The target is a DUF721 domain-containing protein from the Parcubacteria group.

Target sequence: MLRHLGEDIKNKSYAHRASELVYSDTKLLLKVRGFLKKRRHPASDSVKSALRSGNTATIHLTSRAAASELNILRSGILKALEGMGVTTLRFTA

Starting minibinder sequence: SMEDIAVSLVKKMKSLEIKKIFVNALQAVTSSKSPKDALKALRKGIKALKKQAKKEGSKKSKKIVKKMKEFLLMAAEETIDELNQ

Computed backbone of the complex, before any changes:
């Protein structure tokens, strides 16, 4: 479980900032996997990691075939990420 | 700056598991209340990063993990210097 340790009075800004980025990536990953699991899509096991950068979410898959499968589902995945400010999806292997 | 380096390392790393280990170690080091605790957190973090990088087997990840270990050392030195004042 990722903790927000920013409540420590001696917490360093760079440690807090790095923690926020990992939390954002984790939330993104869980939402994408959740979308796939609700639809019983076999690619749910192929989602390796996620990276959030501004409006772009990059999803790393274990194979190019899985990346192609998720690209077909692009609009559905974008809808599942509604409210996170993601406007662009990239799928890489 | 320390922030730019930490952010860059997290953004370059594709493995979420390694990112989590790095951030947890960094928080443990920088929130330490004594030099002994900072060094303990540093050693634990380096060990965990090395173990996970070996498990994943990626050459790219191992190169970034090397830089992550160097950064944790820098953070530990800064923390210890502050505690010794």
């Amino acid at each position: 479980m990722l903790r927000h340790l920013g409540e420590d009075i001696k917490n360093k800004s760079y440690a807090h900032r790095a923690s926020e980025l990992v939390y954002s990536d984790t939330k993104l990953l869980l939402k994408v996997r959740g979308f796939l699991k609700k639809r019983r899509h076999p690619a749910s096991d192929s989602v390796k990691s996620a990276l959030r950068s501004g409006n772009t979410a990059t999803i790393h898959l274990t194979s190019r075939a899985a990346a192609s499968e998720l690209n077909i589902l692009r609009s559905g995945i974008l809808k599942a990420l509604e409210g996170m400010g993601v406007t662009t999806l990239r799928f890489t292997a | 700056s320390m922030e730019d380096i930490a952010v860059s390392l997290v953004k370059k790393m594709k493995s979420l598991e390694i990112k989590k280990i790095f951030v947890n170690a960094l928080q443990a080091v920088t929130s330490s209340k004594s030099p002994k605790d900072a060094l303990k957190a540093l050693r634990k973090g380096i060990k965990a990063l090395k173990k996970q990088a070996k498990k994943e087997g990626s050459k790219k990840s191992k190169k970034i993990v090397k830089k992550m270990k160097e950064f944790l050392l820098m953070a530990a030195e800064e923390t210890i210097d502050e505690l010794n004042q």

All structures and binding outcomes described here are computed predictions, not measurements.

## Variant 1: K14H and E82K

Against the running best, for now the starting design, K14H with E82K likely ties on predicted binding. Binder position 14, in a loop, hydrogen-bonds to target S49 through its backbone, so histidine keeps that bond while also leaning on target H60. In helix 4, the charge reversal at 82 removes a salt bridge to target K12. That bridge may matter little, or the two changes may offset each other. Neither is kept.

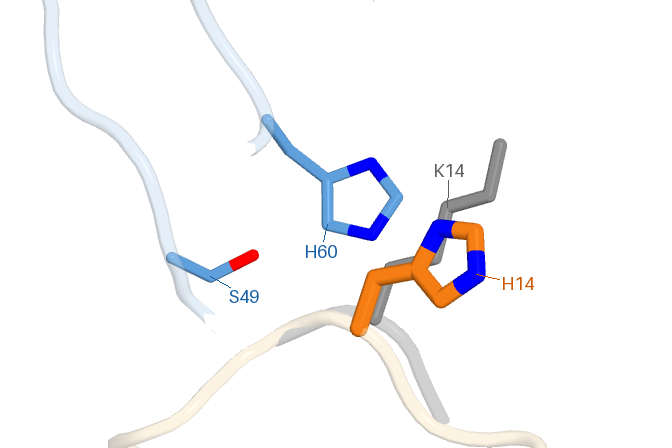
K14H beside target S49 and H60, with the old side chain gray, the new one orange and target residues blue. These views use one predicted model apiece and draw its polar contacts as dashes; the text follows the consensus of the predictions, so the two can differ.

## Variant 2: E3K and A75L

Predicted affinity with E3K and A75L is severely compromised, and both are discarded. In the running best, E3 in helix 1 lies against target Y14 and R17, and A75 in helix 4 meets the same tyrosine. The variant cannot be placed reliably on the target, so its contacts are unknown. Lysine might repel target R17, or leucine might crowd the tyrosine ring.

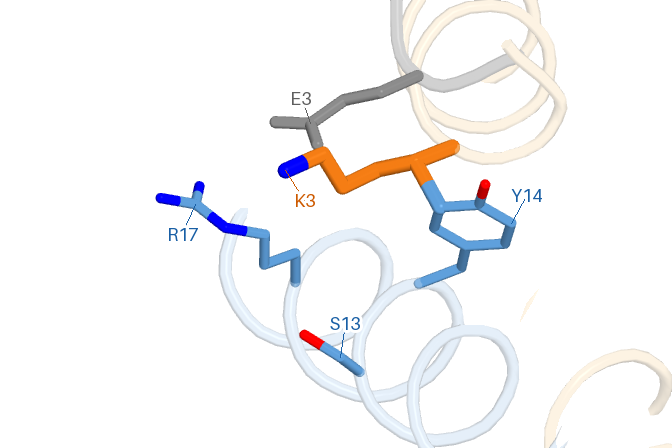
Binder E3K with target S13, Y14 and R17.

## Variant 3: K14N

No real effect on affinity is expected from K14N. Asparagine only grazes target S49 and L51, and the loop's backbone hydrogen bond to the serine disappears, as does the contact between binder L16 and target T26. The starting design apparently does not depend much on these interactions, and it remains the running best.

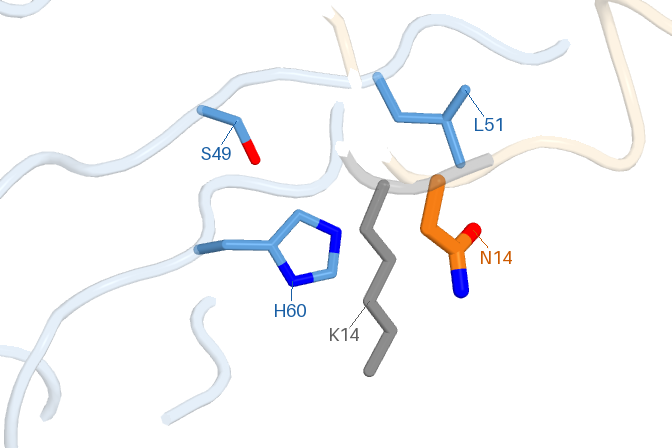
Binder K14N near target S49, L51 and H60.

## Variant 4: E3A and A75V

In this binder, E3A with A75V is predicted to reduce binding sharply, and neither is kept. The original residues both touch target Y14, but no dependable bound structure emerges for their replacements. Alanine adds no positive charge, so repulsion cannot explain both this result and variant 2. Both variants remove the glutamate and enlarge residue 75, making crowding of the tyrosine a plausible but unisolated cause.

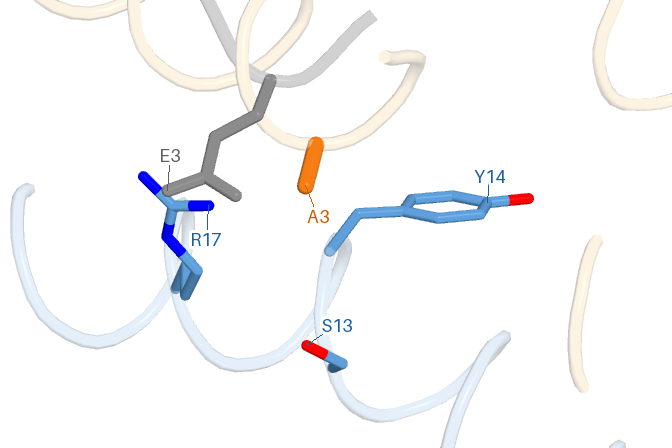
Binder E3A with target S13, Y14 and R17.

## Variant 5: M2S, E3I and V23A

The model estimates that M2S, E3I and V23A together leave binding about the same. In helix 1, serine keeps methionine's contact with target Y14 and adds hydrogen bonds to target D8 and the backbone of I9, while isoleucine rests on target S13 and Y14. In helix 2, valine spans target A18, S19 and V22, whereas alanine reaches only A18. Gains on one helix may balance losses on the other, and the starting design stays.

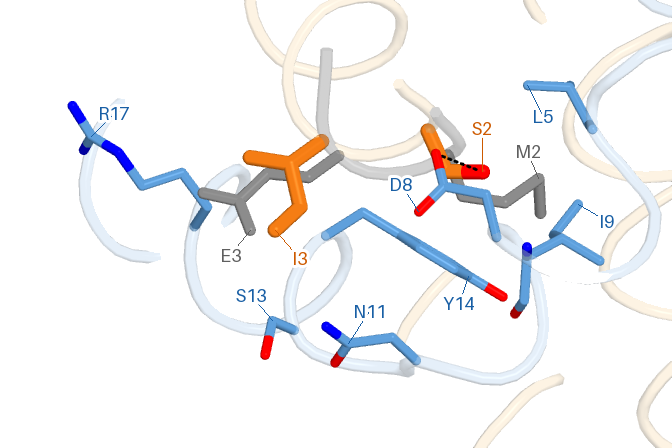
E3I and M2S near target D8, I9, S13 and Y14, with the old binder overlaid on the new pose.

## Variant 6: E78R and L83K

Against the running best, E78R with L83K likely loses on predicted binding and is set aside. Binder E78, in helix 4, forms a salt bridge with target K12 and a hydrogen bond with target Y14. Arginine gives up both and merely brushes target N11. Binder residue 83 makes no stable contact in either form, so replacing an acid with a positive charge near the target's lysine is the likelier cause.

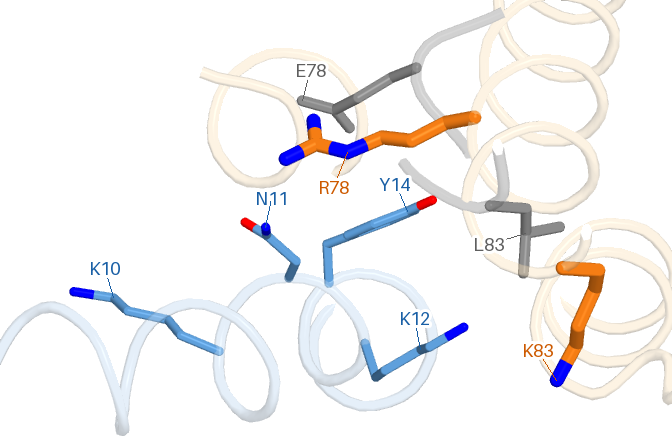
Binder E78R and L83K with target K10, N11, K12 and Y14.

## Variant 7: M2S, A6V and V23A

Predicted affinity with M2S, A6V and V23A is improved. Binder A6, in helix 1, hardly reaches target Y14 and A18, but valine's extra methyl groups settle against both. Binder S2 still touches the tyrosine, A23 meets target A18 and V22, and binder K20 now also lies against that valine.

M2S and V23A were part of the tie in variant 5, which points toward A6V filling a hydrophobic gap, although no variant tests it alone. All three substitutions enter the running best.

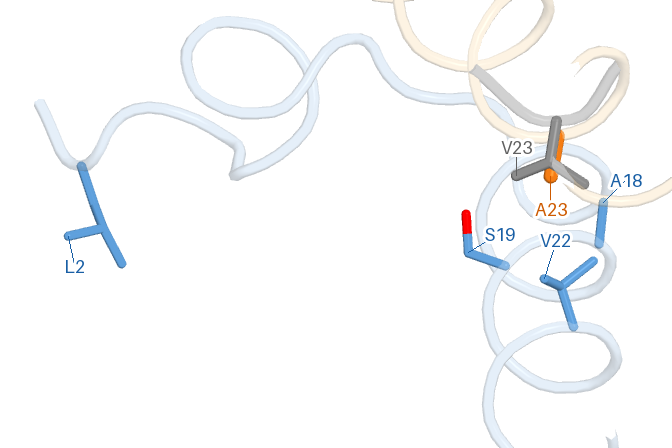
Binder V23A with target A18, S19 and V22.

## Variant 8: L26I, Q27Y and E82D

Little effect on affinity is expected from L26I, Q27Y and E82D together, and none is adopted. In helix 2, isoleucine covers target Y14 and A15 as leucine does. Tyrosine at 27 gives up glutamine's hydrogen bonds to target S19 and the backbone of A15. Aspartate at 82 forms a salt bridge with target K12, which the glutamate lacks in this running best, and that gain may compensate.

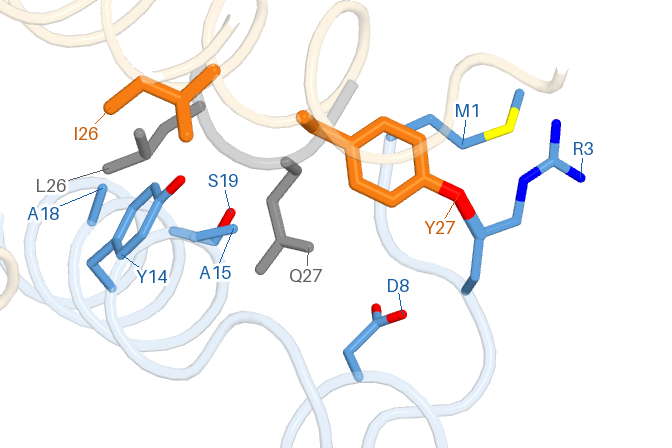
Binder L26I and Q27Y with target D8, Y14, A15 and S19.

## Variant 9: L26F and F71W

In this binder, L26F with F71W greatly reduces predicted binding, so the running best stands. Binder L26 in helix 2 and F71 in helix 4 both press against target Y14, and the variant yields no trustworthy arrangement to compare with. Both replacements are hydrophobic but larger, suggesting that the space around the tyrosine cannot take their combined bulk.

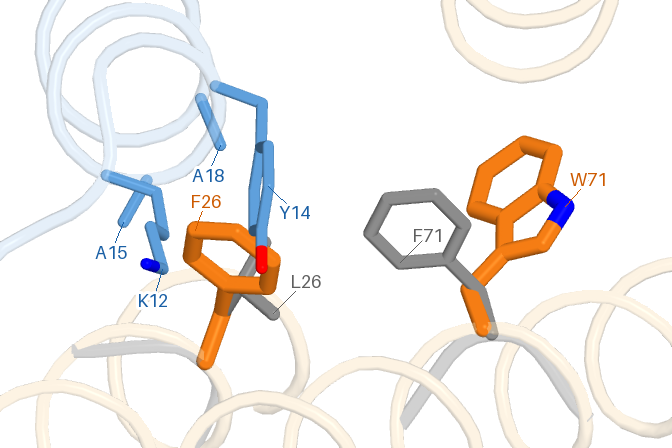
L26F and F71W overlaid on the earlier design's pose, with target K12, Y14, A15 and A18.

## Variant 10: K19H, L26V and F71M

The model estimates that K19H, L26V and F71M together greatly diminish binding, and they are dropped. Binder K19, in helix 2, forms a salt bridge with target D25 and a hydrogen bond to the backbone of target A50. Histidine, shorter and mostly neutral, would struggle to do the same, while valine and methionine could loosen the fit around target Y14. With the variant's placement uncertain, these remain conjectures.

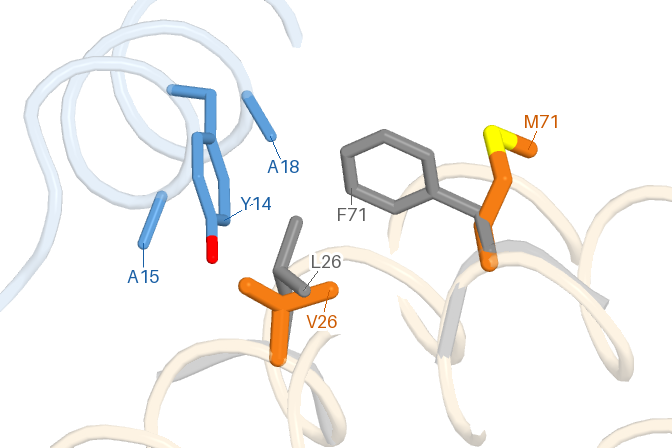
F71M and L26V overlaid on the earlier design's pose, with target Y14, A15 and A18.

## Variant 11: K19T

Against the running best, K19T likely loses on predicted binding. Short, uncharged threonine loses lysine's bonds to target D25 and A50 and only skims target V22. The binder shifts: its S2 gains hydrogen bonds to target D8, but its K14 lets go of target S49 and H60. This lone substitution suggests that lysine's reach and charge help anchor this end of the interface. Lysine stays.

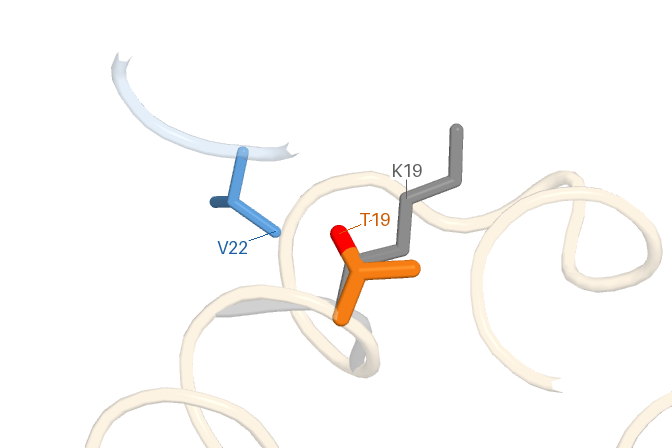
K19T near target V22, with the old binder overlaid on the new pose.

## Variant 12: K20R and Q27M

Predicted affinity with K20R and Q27M is essentially unaltered, and neither is carried forward. Arginine, in helix 2, keeps lysine's contact with target V22 and adds a hydrogen bond to target T26. Methionine loses glutamine's hydrogen bonds but lies along target A15 and H16. Together with variant 8, this suggests that binder position 27 accepts quite different side chains.

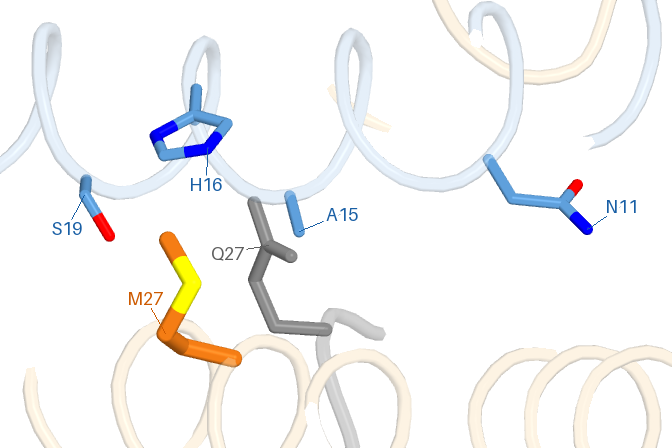
Binder Q27M with target A15, H16 and S19.

## Variant 13: V7I and F71G

The expected effect of V7I with F71G on affinity is detrimental, and the running best is unchanged. Isoleucine, in helix 1, touches target R17 and L21 just as valine does. Glycine has no side chain to replace the phenylalanine ring against target Y14, and binder V6 also slips off target A18. Losing the ring is the more probable cause, though the substitutions are not tested separately.

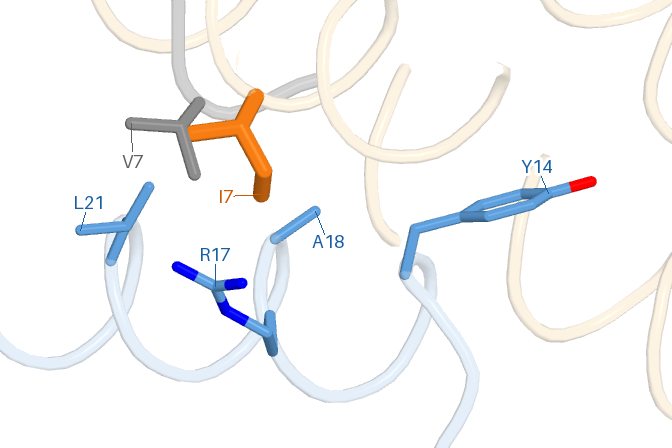
Binder V7I with target Y14, R17, A18 and L21.

## Variant 14: K14R

In this binder, K14R is predicted to boost binding, and it joins the running best. Arginine preserves the loop's backbone bond to target S49 and its contact with target H60, then adds hydrogen bonds to that histidine and to the backbone of target A93. Binder K11 also gains a hydrogen bond to target S53.

Lysine already carries a positive charge, so the benefit probably comes from arginine's long reach and broad hydrogen-bonding head. The shorter histidine and asparagine, tried in the starting design, make neither of arginine's new bonds.

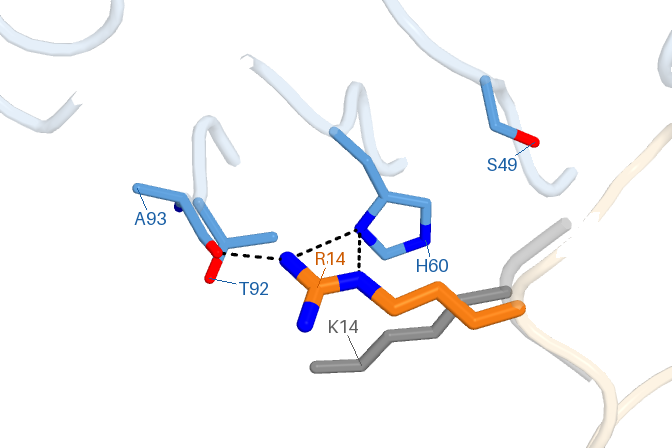
Binder K14R with target S49, H60, T92 and A93.

## Variant 15: R14H and A23L

The model estimates that R14H with A23L diminishes binding, so neither is kept. Histidine retains none of arginine's contacts. Leucine touches more of the target than alanine, spanning A18, S19, V22 and Y23, yet binder V6 loses target A18 and binder K19 loses its bond to target A50. Removing arginine could account for the decline, though leucine might also prop the surfaces apart.

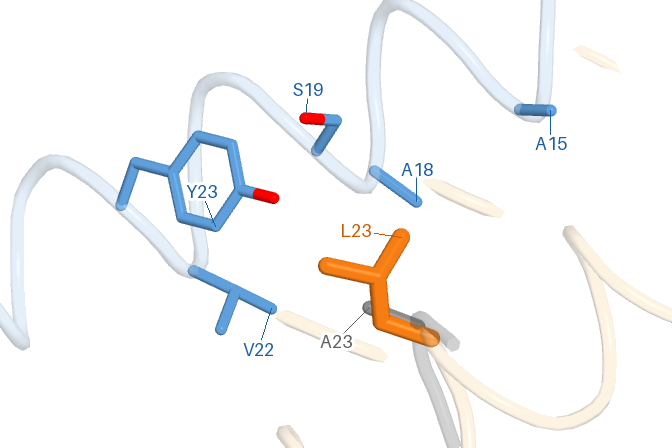
Binder A23L with target A18, S19, V22 and Y23.

## Variant 16: S2M and V65A

Against the running best, S2M with V65A likely ties on predicted binding and is not adopted. Serine and methionine both touch target Y14, and position 65 in helix 4 has no lasting target contact either way. Binder K11 loses its contacts with target L51 and S53 at no evident cost, suggesting that they are secondary.

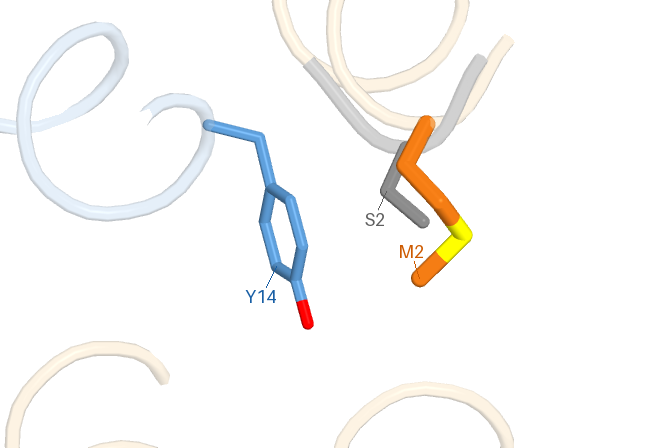
Binder S2M beside target Y14.

## Variant 17: E3A, V6A and E82V

Predicted affinity with E3A, V6A and E82V is heavily compromised, and all are discarded. Alanine at 3 touches target Y14 but forfeits glutamate's salt bridge to target R17. Alanine at 6 withdraws from target A18 and scarcely meets the tyrosine, while valine at 82 loses a hydrogen bond to target N11. Reopening the gap at 6 would fit variant 7, but the lost polar contacts may contribute too.

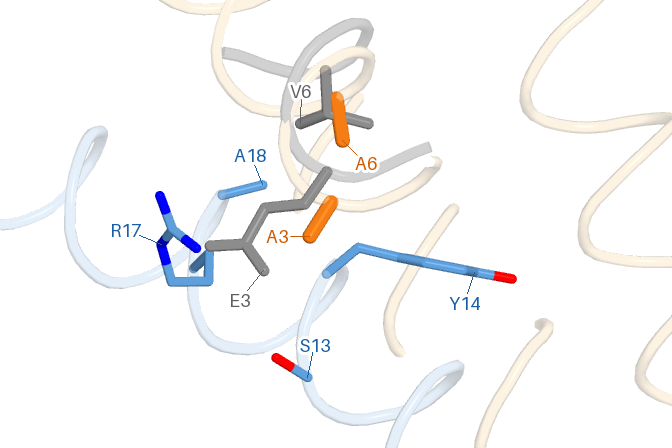
Binder E3A and V6A with target S13, Y14, R17 and A18.

## Variant 18: T30K

No appreciable effect on affinity is expected from T30K, so threonine stays. Lysine, in helix 2, keeps threonine's contacts with target Y14 and A15 and adds a hydrogen bond to the tyrosine. The contacts alone do not explain the tie. Perhaps the bond only repays the cost of restraining a flexible side chain and removing its water.

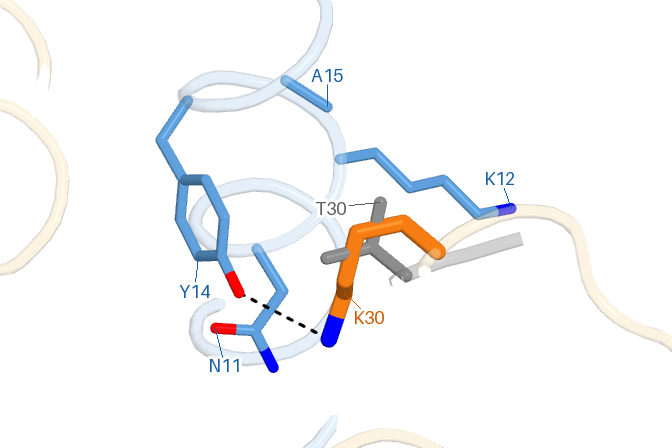
Binder T30K with target N11, K12, Y14 and A15.

## Variant 19: E3I and M74I

In this binder, E3I with M74I boosts predicted binding, and both are kept. Isoleucine at 3 trades the salt bridge with target R17 for close contact with target S13 and Y14. In helix 4, methionine at 74 has no consistent partner, whereas isoleucine meets the hydrophobic target residues L2 and I9. Binder S2 gains hydrogen bonds to target D8, although binder E78 loses its bond to the tyrosine.

The gain plausibly reflects a closer hold on the target's N-terminal segment. Variant 5 shows similar contacts from binder S2 and I3 yet only ties, so they may need support from I74 or the other accumulated changes.

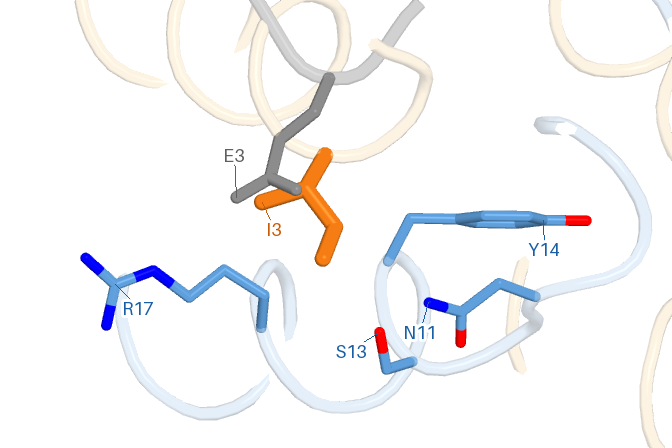
Binder E3I with target N11, S13, Y14 and R17.

## What the predictions favor

Variant 19 is the best design overall. It carries M2S, E3I, A6V, K14R, V23A and M74I, has a confidently modelled interface, and is predicted to bind far better than the starting design.

Final sequence: SSIDIVVSLVKKMRSLEIKKIFANALQAVTSSKSPKDALKALRKGIKALKKQAKKEGSKKSKKIVKKMKEFLLIAAEETIDELNQ

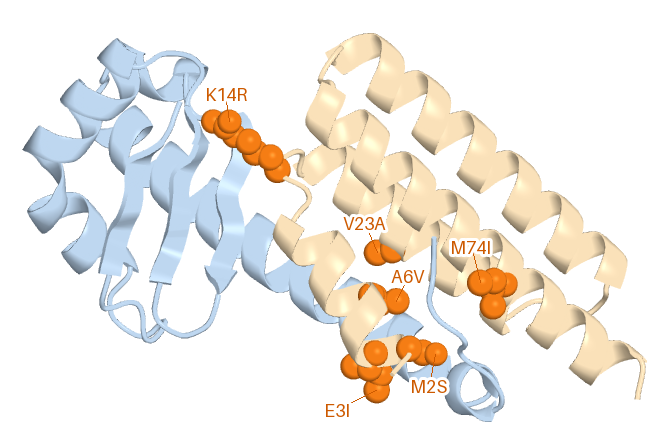
The final complex, with the target pale blue, the binder pale orange and side chains that differ from the start as orange spheres.

The predictions favor a snug, largely hydrophobic surround for target Y14, built from binder I3, V6, L26, F71 and A75. Size appears to matter: the favored combination has valine at 6, leucine or isoleucine at 26, phenylalanine at 71 and a small alanine at 75. Beside this core, binder F71 and I74 cover target L2 and I9, and a small polar serine at 2 bonds to target D8. Binder V7, V10 and A23 provide compact nonpolar surfaces along the target helix bearing A18, L21 and V22.

Around these contacts, the predictions favor long, charged side chains: arginine at 14 for target H60 and A93, lysine at 19 for target D25 and A50, and probably glutamate at 78 near target K10 and K12. Binder positions 20, 27 and 30 look more tolerant, and extra hydrogen bonds from 20 and 30 come with no predicted gain.

The changes to avoid are shortening and neutralizing binder K19, placing a positive charge at 78, enlarging 75, enlarging 26 and 71 together, removing the ring at 71, and giving up V6 or R14. Most of these warnings come from combined substitutions, so the evidence for individual residues is firmest for lysine at 19 and arginine at 14.